Editing a nanobody against the nucleoid-associated protein Tph_c29000

The starting design is a 123-residue nanobody that sits across the beta strands of Tph_c29000, a nucleoid-associated protein from the Terrabacteria group. All structures here are computed, and every statement about binding is a prediction from a modelled interface, not a measurement.

Target sequence: MGFGNMQKMMKQVQKMQAEMARVQQELGDIHVEGSAGGGAVRVVSNCHQEIQEVKIDPAAIDPDDPSLLEDLVLTAVNEALKNARARASEELEKVTGGIKIPGLF

Starting design: EVQLVESGGGLVQPGGSLRLSCAASGFTLRQNLGIGWVRRAPGKGEELVARIRLMIGDTYYADSVKGRFTISADISKNTAYLQMNSLRVEDTAVYYCARIKSFRGGDPVFDIWGQGTLVTVSS

This is the structural model for those sequences.
Amino acid sequence: MGFGNMQKMMKQVQKMQAEMARVQQELGDIHVEGSAGGGAVRVVSNCHQEIQEVKIDPAAIDPDDPSLLEDLVLTAVNEALKNARARASEELEKVTGGIKIPGLF
Amino acid sequence: EVQLVESGGGLVQPGGSLRLSCAASGFTLRQNLGIGWVRRAPGKGEELVARIRLMIGDTYYADSVKGRFTISADISKNTAYLQMNSLRVEDTAVYYCARIKSFRGGDPVFDIWGQGTLVTVSS
Repeated sequence: MGFGNMQKMMKQVQKMQAEMARVQQELGDIHVEGSAGGGAVRVVSNCHQEIQEVKIDPAAIDPDDPSLLEDLVLTAVNEALKNARARASEELEKVTGGIKIPGLF
Repeated sequence: EVQLVESGGGLVQPGGSLRLSCAASGFTLRQNLGIGWVRRAPGKGEELVARIRLMIGDTYYADSVKGRFTISADISKNTAYLQMNSLRVEDTAVYYCARIKSFRGGDPVFDIWGQGTLVTVSS
């Protein structure tokens, strides 16, 4: 492998790394949803796994049994976080085209 | 660069209509929390006029505009709208669109603001 081919490859890796960093920052503006109880609790996370929004159907609130709502919230939050991780992986794969460069990642 | 650009303001008679547009660039509305419209009139401070939650799919309207204004979004055009009907002199204000970053206590928190568009309602 000649010296000029190494420099060309390094520039391409640097460009990909810059694009991945840009996409990683932009993931904070991409949102996903988790839900529980047939939509009785809905949670929105960004793709930095920061919870941004919670909506609870008032019909799901039972003051005599708060543990029901707690379970629904737990389920919806975990689903939102799982979806955030999956979406972040999808967005980063678009930059790499699913191709890994051996020895450089 | 993330931007919101308003258009559609102007001079209109009482009882008339205007449609404000809020074009987003640098991000997509499809998976964003939503857009709000805030107005500033002399002596009244800021008022949240309407907002749409794009992920959850609901709307809010201030009591002062309920039944007269409609907020909407066209995801394919990456643009939000405020349809203003039955306009009154009291609706005269600079109207800003803003992107919702999060909610605190049920209230939207905005991170990106447009430049504003003037709506004047007078005979």

Numbering runs sequentially along each chain, without an antibody scheme. Binder L33 in CDR1 and M55 and I56 in CDR2 gather around target V44, while binder Q31 hydrogen-bonds to target H31 and R87. Binder R53, D58 and R99 form salt bridges with target E53, K55 and D29, respectively. Each candidate is built on the running best, and its edits carry forward only if it ranks higher.

The first candidate changes I to Q at position 56, and predicted binding deteriorates. Isoleucine lies against target R42, V44, E53 and K55, whereas the glutamine variant has no reliable placement. A polar amide probably suits this surface of valine and long side-chain stems poorly.

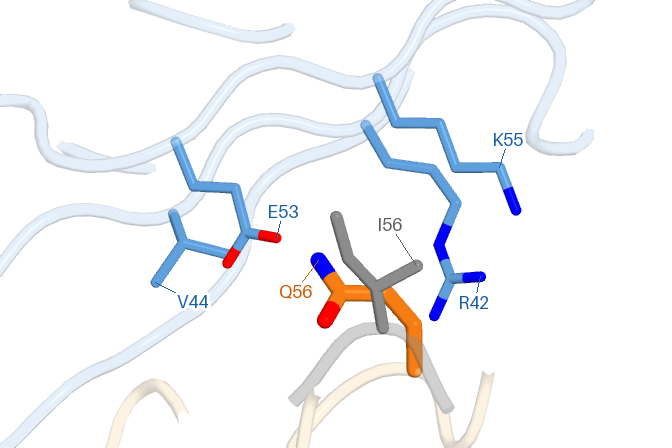
I to Q at position 56, overlaid on the earlier pose, with the old side chain gray, the new one orange and target R42, V44, E53 and K55 blue. In every panel, a dashed line is a polar contact in that particular model; only those that persist from model to model count as bonds in the text.

With I to L at position 56, predicted binding is flat against the running best. Leucine keeps the backbone hydrogen bond to target R42 and most of the packing, though not with K55. Another branched hydrocarbon seems acceptable, but without a gain I56 stays.

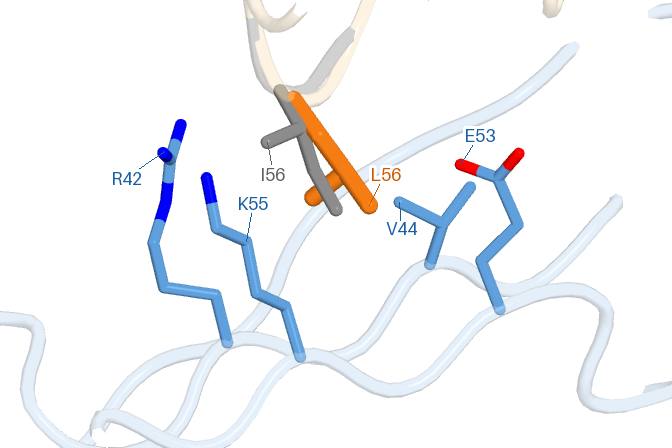
I to L at position 56, with target R42, V44, E53 and K55.

Pairing M to N at position 55 with K to T at position 101 compromises predicted affinity. Binder M55 rests on target H31, V32 and V44, while K101 in CDR3 only grazes target Q52. The variant cannot be placed with confidence. Lost methionine packing is a plausible cause, but the edits are not tested separately.

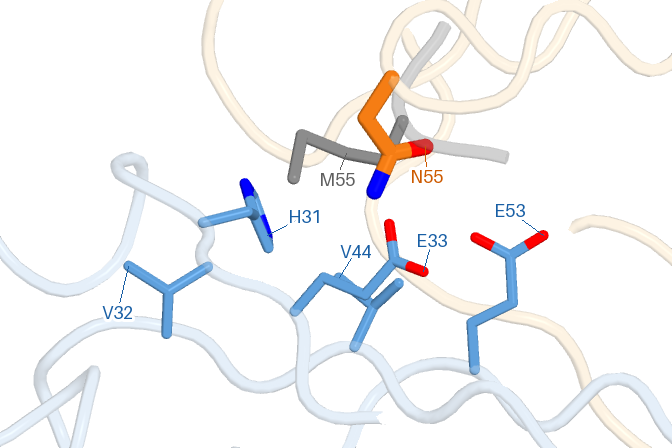
M to N at position 55, overlaid on the earlier pose beside target H31, V32 and V44.

The takeaway for R to H at position 53 is that predicted binding holds steady. This CDR2 arginine forms a salt bridge with target E53 but lies near the positive target K55. Histidine hydrogen-bonds to target E53 and avoids that repulsion, while binder I56 loses its hold on target R42 and V44. The changes may cancel out.

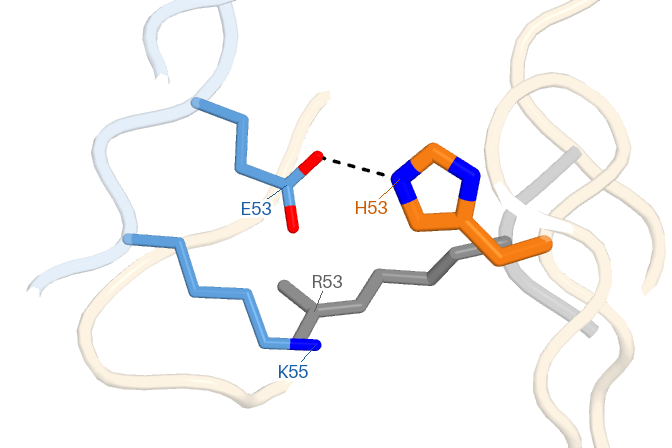
R to H at position 53, with target E53 and K55.

F to N at position 103 leaves predicted binding level with the running best. Both side chains pack against target E53 from CDR3. Asparagine adds a hydrogen bond to it, but binder R53 loses its salt bridge there, perhaps an even trade.

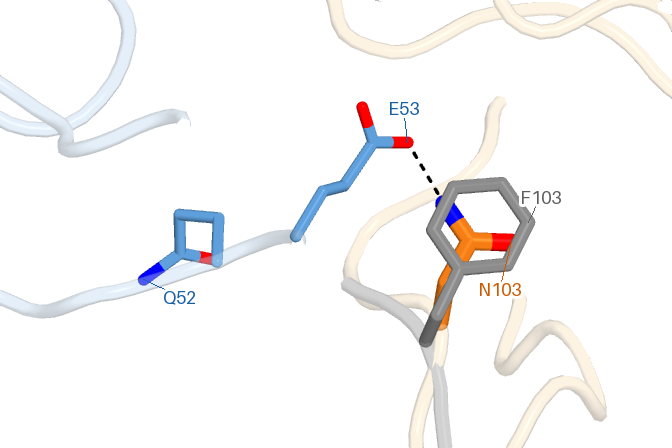
F to N at position 103, with target Q52 and E53.

Changing L to Y at position 33 weakens predicted affinity. Leucine nestles among target H31, V44 and Q52, and with tyrosine no convincing complex emerges. The rigid ring may be too large for the space.

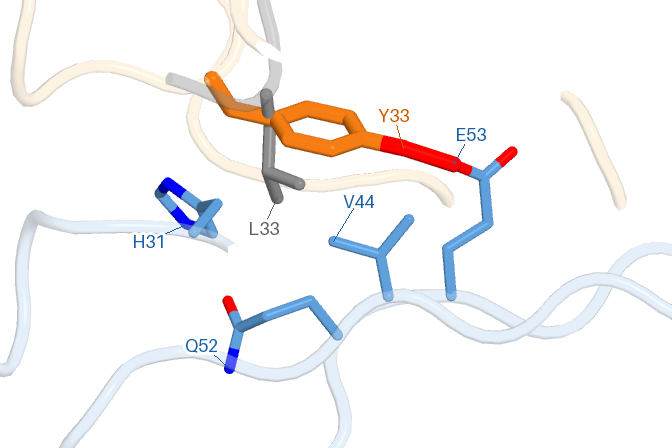
L to Y at position 33, with target H31, V44, Q52 and E53.

For I to D at position 56 together with K to S at position 101, modelled binding deteriorates. The variant finds no dependable pose. Putting a carboxylate where isoleucine covers target V44 is likely costly, since charges resist leaving water, although the serine may also contribute.

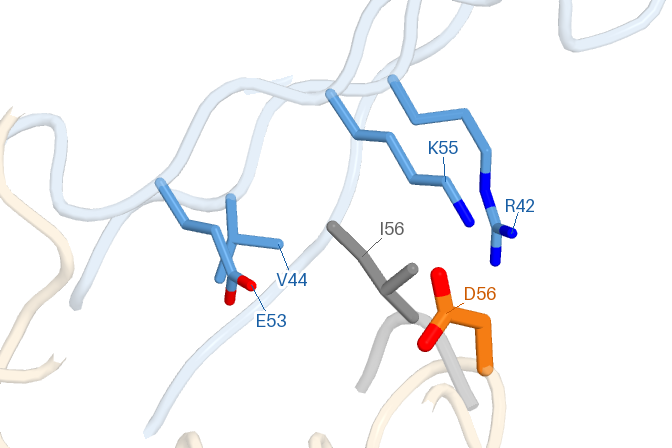
I to D at position 56, overlaid on the earlier pose beside target R42, V44, E53 and K55.

With R to E at position 53, predicted binding is up, and this candidate becomes the running best. Reversing the charge swaps partners: the binder residue now forms a salt bridge with target K55 and faces a like charge in target E53. Elsewhere, binder S102 gains contact with target Q52, and binder M55 slips off target V44. Pairing with the lysine may be the more favorable arrangement, though each has a repulsion.

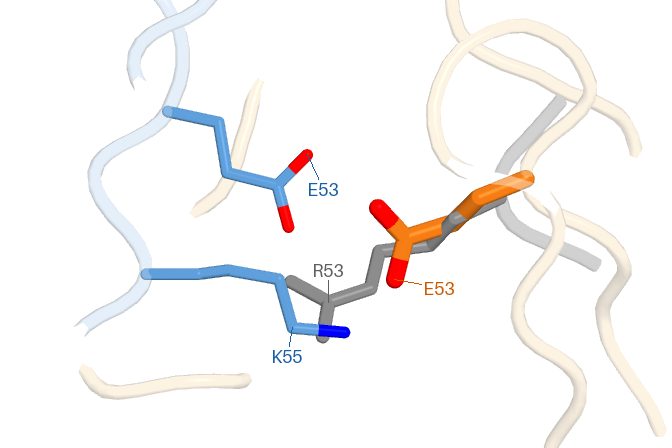
R to E at position 53, with target E53 and K55.

The edit of I to N at position 56 sharply compromises predicted affinity. Isoleucine's packing around target V44 gives way to a complex with no trustworthy pose. Like glutamine and aspartate, asparagine is polar, which strengthens the inference that this position needs a hydrophobic side chain.

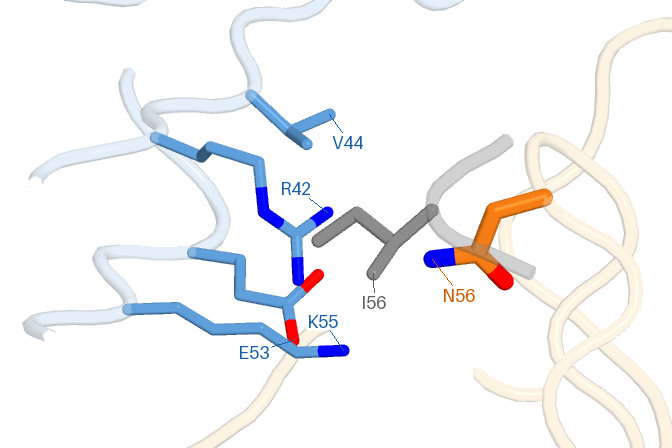
I to N at position 56, with target R42, V44, E53 and K55.

The takeaway for Q to N at position 31 is that predicted binding improves, so the edit is kept. The shorter residue preserves the backbone hydrogen bonding with target H31 but gives up contact with target I30 and R87. Binder M55 returns to target V44, while binder I56 loses its hydrogen bond to target R42. These mixed changes do not clearly explain the gain.

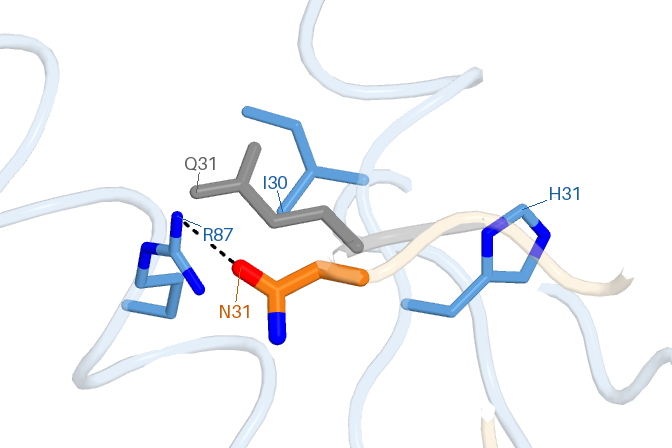
Q to N at position 31, with target I30, H31 and R87.

L to F at position 33 sends predicted binding far below the running best. Leucine fits against target H31 and V44, while the phenylalanine variant cannot be reliably positioned. Phenylalanine lacks tyrosine's hydroxyl, so the likely problem for both is the size and shape of the ring.

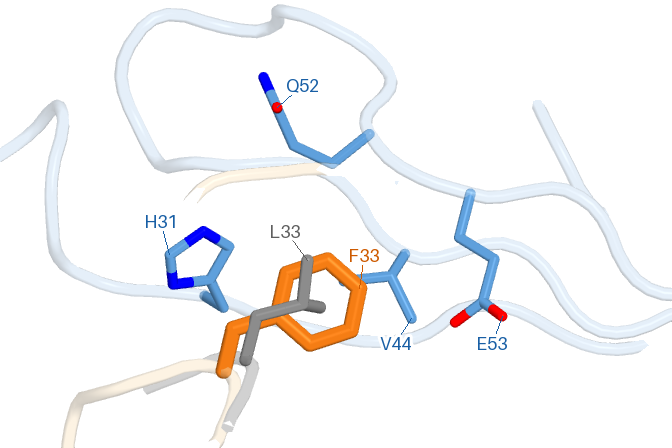
L to F at position 33, with target H31, V44, Q52 and E53.

Combining N to R at position 32 with F to L at position 103 lowers predicted affinity. Arginine keeps the hydrogen bond to the backbone of target D29 and adds packing there, and binder K101 gains a salt bridge to the same residue. Leucine still touches target E53 but lacks the backbone hydrogen bond F103 makes with target Q52. Binder L33 and S102 also lose contact with target V44 and Q52, respectively. Losses along the strands may outweigh the gains, but neither edit can be singled out.

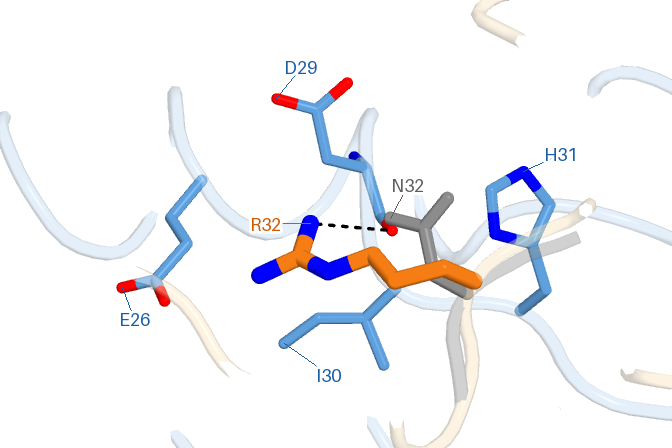
N to R at position 32, with target E26, D29, I30 and H31.

For N to A at position 32, computed binding improves, and alanine joins the running best. It gives up the hydrogen bond to the backbone of target D29 and only brushes target D29 and H31, while neighboring binder N31 now packs against target I30. A small side chain may let CDR1 settle more comfortably.

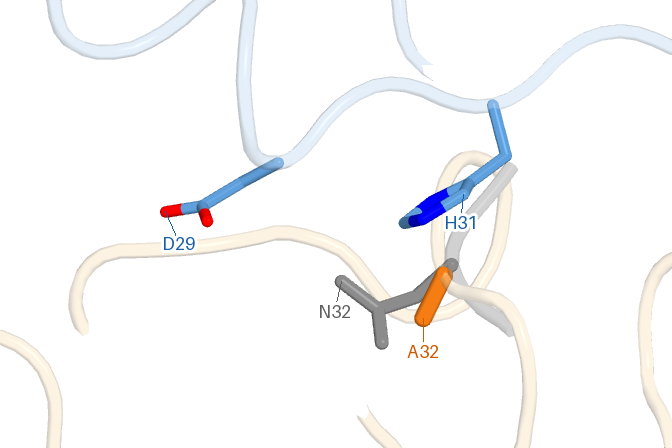
N to A at position 32, with target D29 and H31.

With N to V at position 31, predicted binding is flat, so N31 stays. In the running best, asparagine hydrogen-bonds to target R87. Valine loses that bond but retains the packing on target I30 and the backbone hydrogen bonding with target H31, suggesting that those contacts matter more.

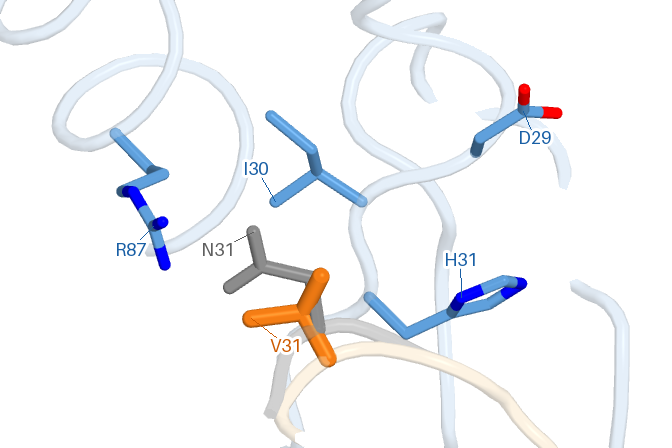
N to V at position 31, with target D29, I30, H31 and R87.

Together, M to I at position 55 and I to L at position 56 boost predicted affinity, and both carry forward. Binder I55 holds target H31 and V44 but releases V32. Binder L56 keeps target V44 and K55, leaves R42 and E53, and reaches E33. Binder D58 gains a salt bridge with target R42. Leucine alone was neutral in an earlier background, so the gain could come from I55, from the pair, or from their fit with the intervening edits.

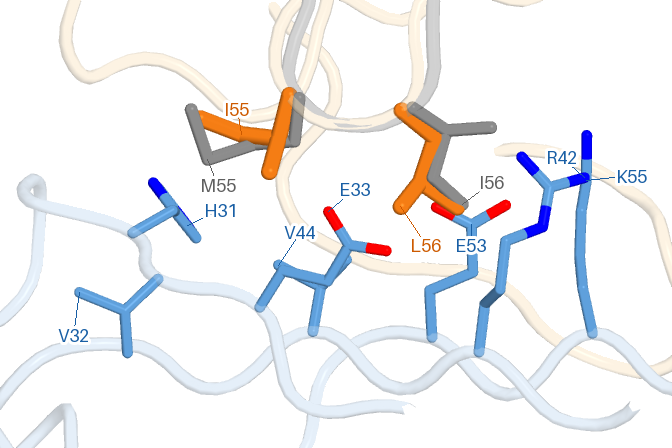
M to I at position 55 and I to L at position 56, with target H31, E33, R42, V44 and K55.

The takeaway for E to H at position 53 is that predicted binding deteriorates. Histidine hydrogen-bonds to target E53 but forfeits the salt bridge with target K55. Binder L56 also loses its packing on that lysine, and binder D58 its bridge to target R42. Histidine earlier only matched arginine, so all the results here fit a preference for a negative charge.

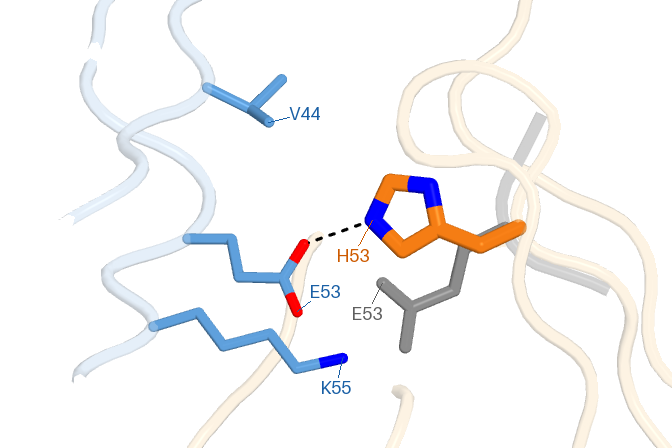
E to H at position 53, with target V44, E53 and K55.

The best design overall carries Q to N at position 31, N to A at 32, R to E at 53, M to I at 55 and I to L at 56. Its predicted binding is far better than that of the start, with moderate confidence in the modelled interface.

Final design: EVQLVESGGGLVQPGGSLRLSCAASGFTLRNALGIGWVRRAPGKGEELVARIELILGDTYYADSVKGRFTISADISKNTAYLQMNSLRVEDTAVYYCARIKSFRGGDPVFDIWGQGTLVTVSS

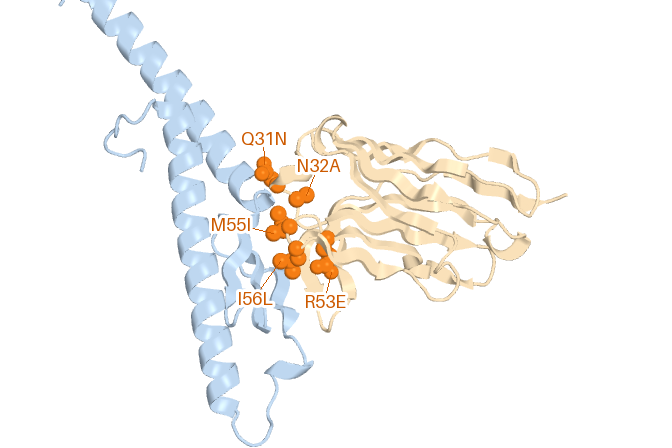
The final complex, with the target pale blue, the binder pale orange and side chains that differ from the start as orange spheres.

Against this target, the predictions favor a compact aliphatic cluster over target V44, made by binder L33, I55 and L56. Beside it, they favor acidic residues at binder positions 53 and 58 to meet target K55, with D58 also reaching target R42. In CDR1, they favor backbone pairing with target H31, which asparagine or valine at position 31 supplies about equally well, and a small residue at position 32. In CDR3, binder R99 pairs with target D29, though it is never varied, and S102 and F103 lie along target Q52 and E53, with asparagine tolerated at 103 in the starting background. The predictions argue against aromatic rings at binder position 33, polar side chains at 56 and probably 55, and giving up the negative charge at 53.